A tyrosine on an open strand edge marked the binding site on the target, a zinc-binding domain-containing protein from Novosphingobium. All structures and outcomes described here were computed rather than measured, so every statement about binding is a prediction.

Target sequence: MARCADGLKIANSIFEAAAWSYSIRLTCKCGHTAVFDPHALWWLFERRGWNGSFVQAKRRFYCSECKKQRSWRFTAITLETCSDPPTISLPMPDEPVWKRAINRFRG

Starting 91-residue minibinder: QVGPHFELAPERDYRANERMLERLAELIRNIRSSSDRARAERALREEAETSSAAELVRLGREIIAIVERHYPDDPEAQELLRRYREAYLPN

Predicted complex (target, then binder):
């Protein structure tokens, strides 16, 4: 569950970002960014069976520019919530799939 | 491919990165100086949780400095630090 700080909900995972309708910004150390719809990113991770915490999720991404510079094994990438509209198009989950997921975790 | 600038890491590379970080955490846990150990442990937690690239770089430099000071002649530790620097710090 997301914690609150200064009246704002703090999301530490893709699922929490989706639950609070925050976009997710991916940033490389070289300055490139991508902004995701949180439900689409959640669905990608769900289909793959991947851990969606930001600590783990950020490690699933390589920056193509850093890869060209032979930083292939690990890039310095951050994931954070934002209010910007998505810049990346990914398949969305069907609404019933998402509703079941969020209902399961709201108690 | 996840847009023009990013791609998904192969599972092999993801697992290798996890192993690198686990080994780094082990080196940190074995630091004999309690103050240096506590500083490095805190820095590693904060590095994993930060959403700031500037903070990530600052924390990474702190981690490297502490670990290097305690393992100056350990070639495995030095290789881990080299990999960590390439992944987390500016060129």
């Amino acid at each position: 569950m997301a914690r609150c700080a200064d009246g704002l909900k703090i999301a530490n995972s893709i699922f929490e970002a989706a639950a609070w309708s925050y976009s997710i910004r991916l940033t490389c150390k070289c300055g490139h960014t991508a902004v995701f719809d949180p439900h689409a990113l959640w669905w990608l991770f769900e289909r793959r069976g991947w851990n969606g915490s930001f600590v783990q999720a950020k490690r699933r991404f390589y920056c193509s520019e850093c890869k060209k510079q032979r930083s292939w094994r690990f890039t310095a990438i951050t994931l954070e919530t934002c209010s910007d509209p998505p810049t990346i198009s990914l398949p969305m989950p069907d609404e019933p799939v998402w509703k079941r997921a969020i209902n399961r975790f709201r108690g | 491919q996840v847009g023009p600038h990013f791609e998904l890491a192969p599972e092999r590379d993801y697992r290798a990165n996890e192993r690198m970080l686990e080994r780094l955490a082990e080196l940190i846990r074995n630091i004999r100086s309690s103050s240096d150990r506590a500083r490095a442990e805190r820095a590693l937690r904060e590095e994993a949780e930060t959403s700031s690239a500037a903070e990530l770089v600052r924390l990474g430099r702190e981690i490297i400095a502490i670990v290097e000071r305690h393992y100056p002649d350990d070639p495995e530790a030095q290789e881990l630090l080299r990999r960590y620097r390439e992944a987390y710090l500016p060129n």

That tyrosine, target Y62, paired its backbone with binder E7, while binder H5 and A9 extended the pairing to target S64 and R60. Binder F6 lay in a pocket lined by target L26, C28, H32, T33, A34, C63 and I77, and the binder's helices covered target K58, R59, F74 and A76. Each variant carried substitutions in the best binder so far, termed the template.

The predicted effect on binding of Y to F at position 14, L to M at 56 and R to K at 83 was positive. In helix 1, F14 still rested against target R59 and R60 but had no hydroxyl to bond with Q56. In helix 3, M56 kept target A76 and lost T78, while binder A53 reached target K29. Binder K83 made no lasting contact. These small shifts did not explain the gain, but the variant became the template.

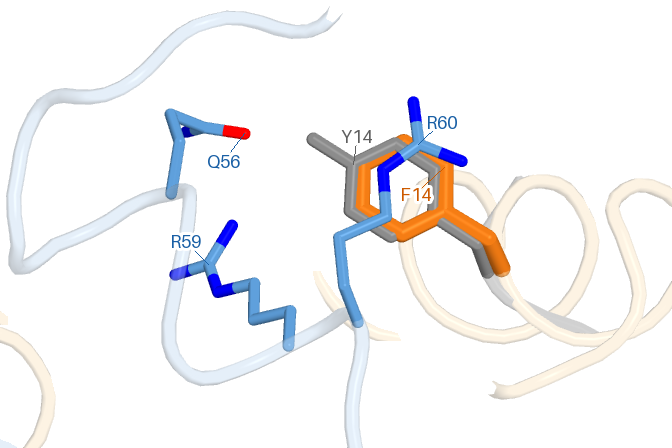
Y to F at position 14, with the old side chain gray, the new one orange, and target Q56, R59 and R60 blue. These views use one predicted model apiece and draw its polar contacts as dashes; some don't hold up in repeat predictions, and the text doesn't count them.

F to L at position 6, M to W at 56 and L to G at 89 probably impaired binding, according to the prediction. Binder L6 no longer reached target C28, H32 or I77, suggesting that leucine underfilled the pocket. Binder W56 still met target A76, and position 89 remained peripheral.

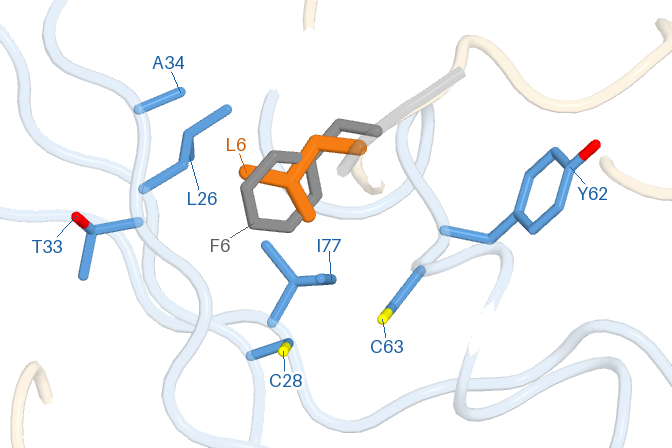
F to L at position 6, among target L26, C28, A34, C63 and I77.

Binding was modelled for V to R at position 2, L to F at 8, N to S at 17 and E to Y at 47, which together hurt it greatly. The binder could not be placed reliably. In the template, V2 and L8 covered a hydrophobic patch of target F36, L44, W50 and F61, which may have accommodated a charge or a bulky ring poorly.

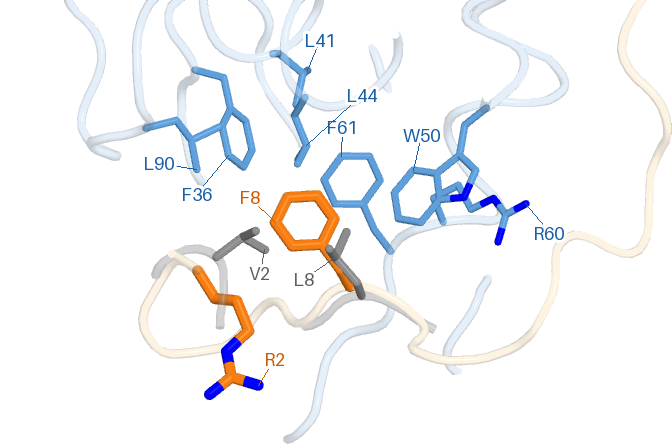
L to F at position 8 and V to R at 2, near target F36, L44, W50 and F61.

The computed effect of E to P at position 7, L to M at 8 and N to D at 17 was strongly negative, and no dependable pose emerged. Proline lacks an amide hydrogen, so it plausibly disrupted the backbone pairing with target Y62. It also removed the carboxylate that had engaged target K67.

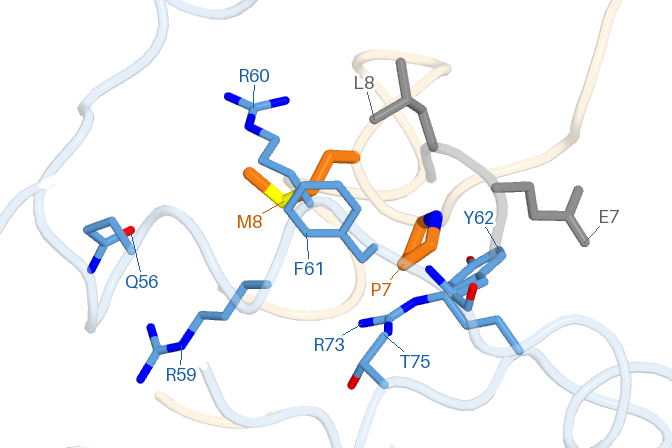
L to M at position 8 and E to P at 7, overlaid on the template's pose beside target F61 and Y62.

E to P at position 7, R to H at 15, A to I at 16 and P to G at 90 were predicted to impair binding severely. The binder's placement was again uncertain. Removing binder R15 from beside the like-charged target R60 brought no rescue, and the recurring P7 was the likeliest cause, although it was never tested alone.

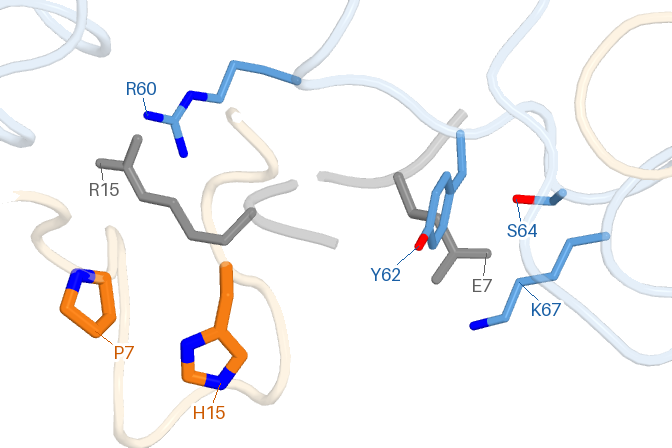
E to P at position 7 and R to H at 15, overlaid on the template's pose near target R60, Y62 and K67.

Binding was computed for E to N at position 47, M to E at 56 and V to R at 57, which hurt it. Binder E56 traded contact with target A76 for a salt bridge to K58, but binder positions 47 and 48 lost their backbone hydrogen bonds with that lysine. Binder positions 53 and 57 also left target K29. The new charge pair apparently could not offset these losses.

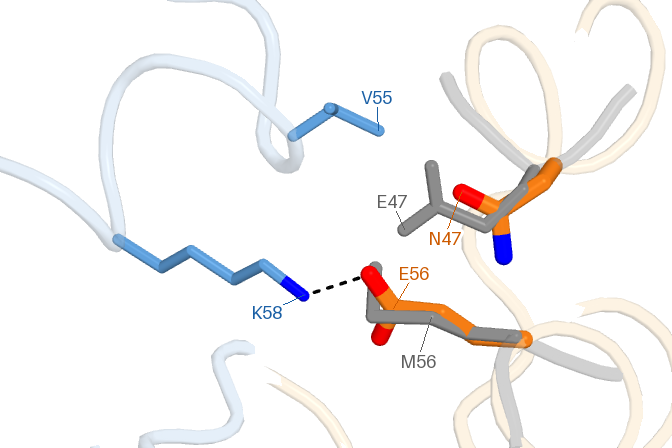
M to E at position 56 and E to N at 47 near target V55 and K58, with the template overlaid on the new pose.

The predicted effect of D to M at position 13, F to H at 14 and P to E at 90 was neutral, and the template was retained. Binder M13 lost a hydrogen bond to target Y62 but stayed against Y62 and R73. Binder H14 kept a ring against target R59 and R60 and bonded to the R59 backbone. The preserved packing may explain the tolerance.

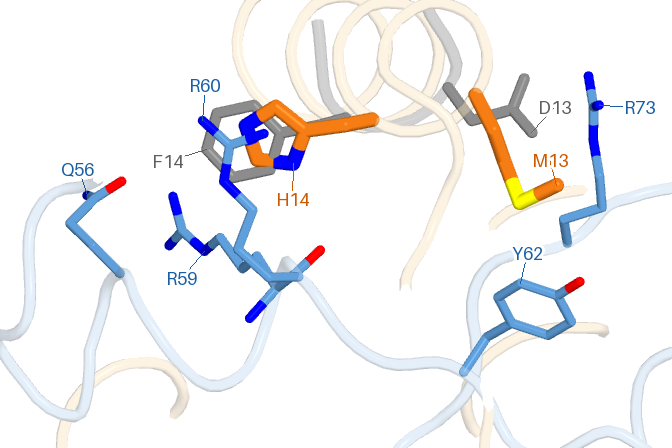
D to M at position 13 and F to H at 14, with target R59, R60, Y62 and R73.

F to G at position 6, D to E at 13 and F to A at 14 probably impaired binding severely, as modelled. No trustworthy pose was obtained. Removing both rings would be expected to empty the pocket and uncover the aliphatic stems of target R59 and R60.

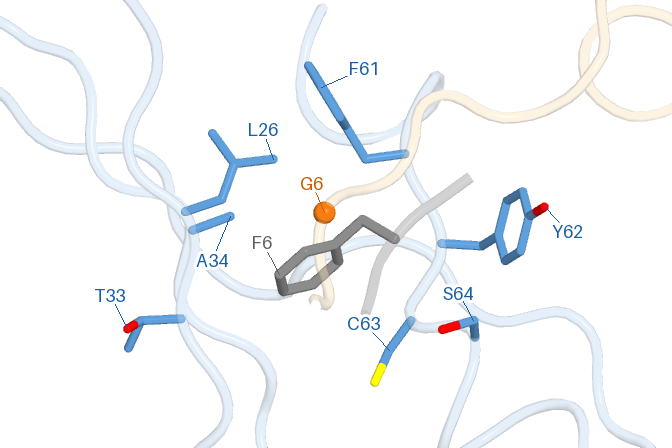
F to G at position 6, among target L26, T33, A34 and C63.

Binding was modelled for H to Y at position 5, N to G at 17, L to F at 21 and S to E at 52, which hurt it. Binder Y5 and F21 kept their predecessors' contacts with target H32, S64 and R59, but binder S51 lost a backbone hydrogen bond with target T78. That loss, or a flexible glycine within helix 1, may have contributed.

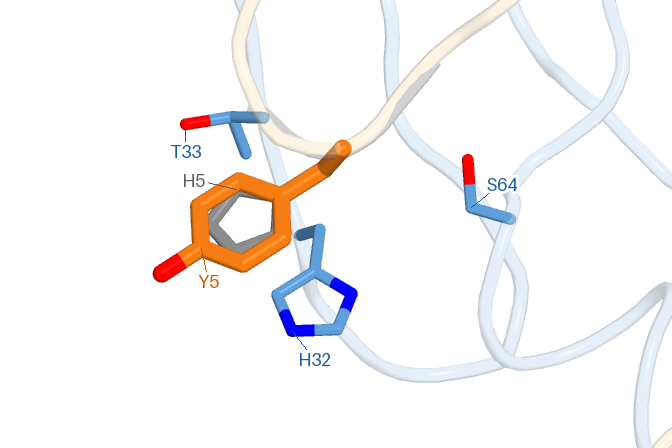
H to Y at position 5, beside target H32, T33 and S64.

The computed effect of H to N at position 5, D to G at 13 and R to M at 85 was strongly negative. Binder N5 preserved the contacts with target H32 and S64, and binder M85 stayed clear of the interface. Binder G13 only grazed target Y62 and lost R73. Since methionine had been tolerated there, lost packing or a weakened helix seemed likelier than lost charge.

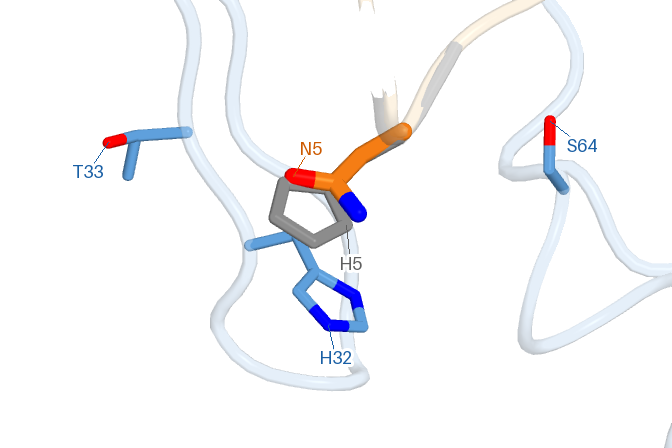
H to N at position 5, beside target H32, T33 and S64.

F to Q at position 14, N to D at 17 and S to Q at 52 were predicted to impair binding greatly. Binder D17 formed a salt bridge with target R59, but binder Q14 bonded to that arginine's backbone instead of lying against it. Contacts of binder F6 with target I77 and binder E47 with target K58 also disappeared. The added polar interactions seemed a poor exchange for packing.

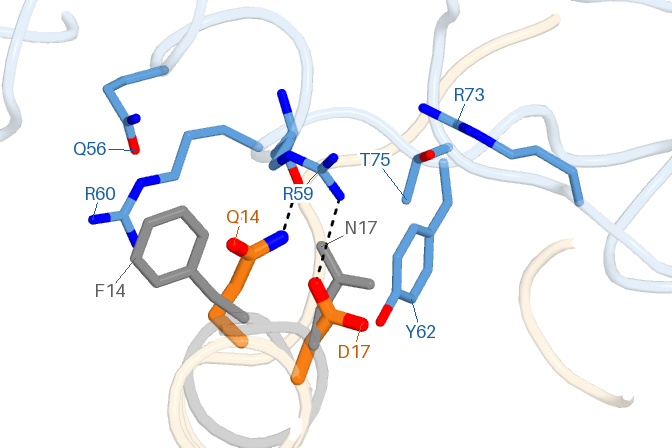
F to Q at position 14 and N to D at 17, near target Q56, R59 and R60.

Binding was computed for V to M at position 2, L to N at 8, E to D at 11 and M to Y at 56, which hurt it severely. Binder M2 gained target L44 and L90, while binder D11 and Y56 kept their partners. Binder N8 bonded to the backbone of target R60 but lost L44 and F61, and its polar amide may have suited this hydrophobic patch poorly.

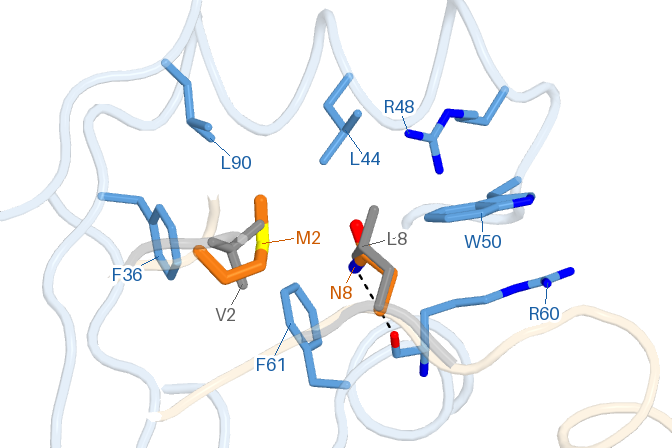
V to M at position 2 and L to N at 8, with target L44, W50, R60 and F61.

The predicted effect of Q to E at position 1, K to F at 83 and E to S at 86 was neutral, leaving the template unchanged. Binder F83 gained contact with target W72, while positions 1 and 86 at most brushed the target before or after. These residues appeared to lie on a tolerant rim.

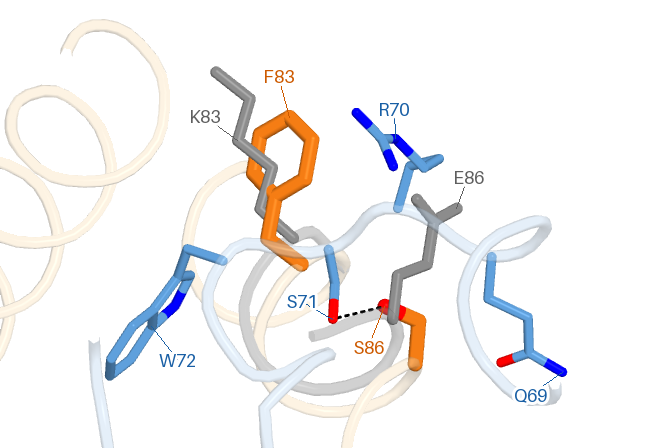
E to S at position 86 and K to F at 83, near target R70, S71 and W72.

F to D at position 6, F to W at 14 and K to I at 83 probably impaired binding greatly, by the prediction. The complex had no well-defined arrangement. Burying a carboxylate in the largely nonpolar pocket would be costly, although the larger W14 could also have interfered.

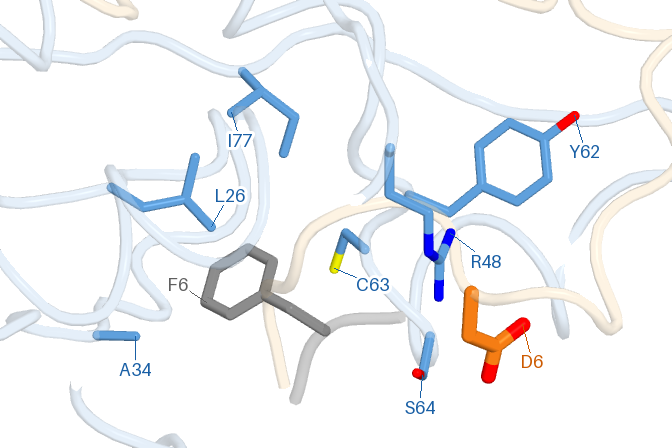
F to D at position 6, overlaid on the template's pose among target L26, A34, C63 and I77.

Binding was modelled for L to A at position 8, A to L at 9, F to Y at 14 and V to I at 57, which helped it. Binder A8 retained only target W50, but binder L9 kept the backbone bond to target R60 and extended its packing to F61 and R73. Binder Y14 and I57 held the existing contacts, and binder E18 gained a salt bridge to target R59. Shifting the leucine along the chain plausibly drove the gain, and the variant became the template.

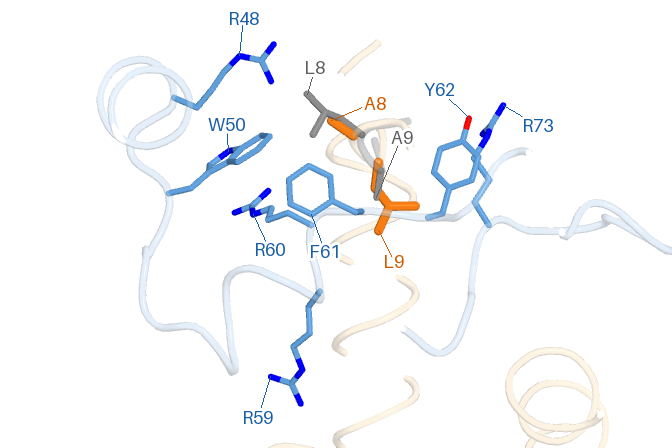
A to L at position 9 and L to A at 8, with target W50, F61, Y62 and R73.

The computed effect of E to L at position 18, S to G at 51 and Y to F at 88 was positive. Binder L18 lay against target R59 in place of the salt bridge, while binder E47 formed salt bridges with target K58 and R59, so the arginine seemingly gained nonpolar cover without losing a countercharge. Binder G51 exchanged contact with target E80 for a backbone hydrogen bond with T78, and binder F88 stayed on target F74 and A76. All three substitutions entered the template, their separate contributions unresolved.

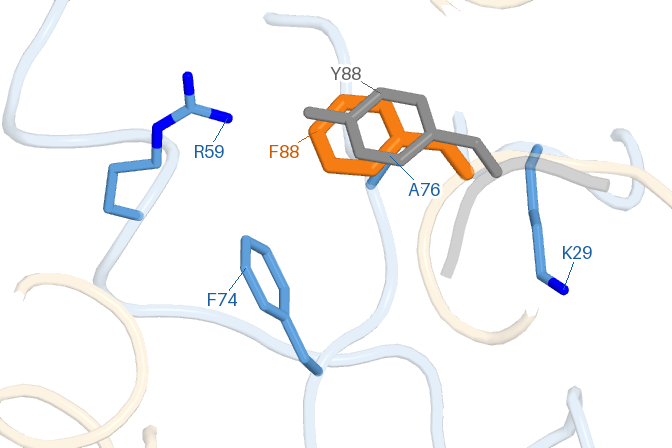
Y to F at position 88, near target K29, F74 and A76.

A to E at position 8, L to W at 9 and E to W at 47 were predicted to impair binding severely. Binder E8 paired with target R48 and binder W9 reached target F74, but binder W47 forfeited the salt bridges to target K58 and R59. That loss, and a charge pressed against target W50 and F61, may have outweighed the added contacts.

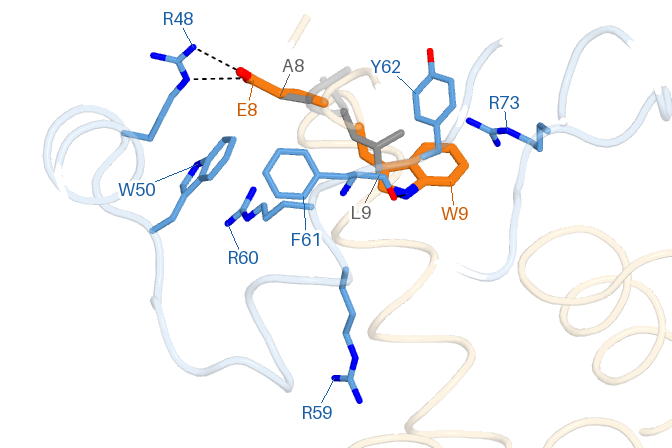
L to W at position 9 and A to E at 8, with target R48, W50, F61 and R73.

The best design was therefore the template carrying A8, L9, L18, G51, M56, I57, K83 and F88, with the original Y14 restored. Its interface was modelled with confidence, and its predicted binding was far better than that of the starting binder.

Final sequence: QVGPHFEALPERDYRANLRMLERLAELIRNIRSSSDRARAERALREEAETGSAAEMIRLGREIIAIVERHYPDDPEAQELLRKYREAFLPN

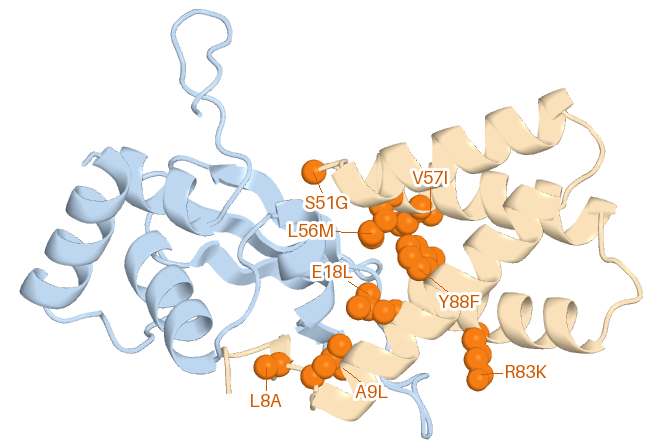
The final complex, with the target pale blue, the binder pale orange and side chains that differ from the start as orange spheres.

Because substitutions always came in groups, the preferences of single positions remained inferences. The predictions favored a binder whose positions 5, 7 and 9 paired with the backbone of target S64, Y62 and R60, with phenylalanine at 6 filling the adjacent pocket. They favored a small nonpolar residue at 8 alongside leucine at 9, and a side chain at 13 able to rest on target Y62 and R73. The target's basic stretch from K58 to R60 was best met by a single aromatic ring at 14, leucines at 18 and 21, and glutamates at 11 and 47. Binder M56, I57 and F88 supplied nonpolar cover for target K29, F74 and A76.

The predictions disfavored variants with a smaller or charged residue at 6, proline at 7, a polar or bulkier residue at 8, glycine in helix 1, a replacement for E47, or an aromatic or acidic residue at 56. New salt bridges and hydrogen bonds did not rescue predicted binding when these features were disturbed.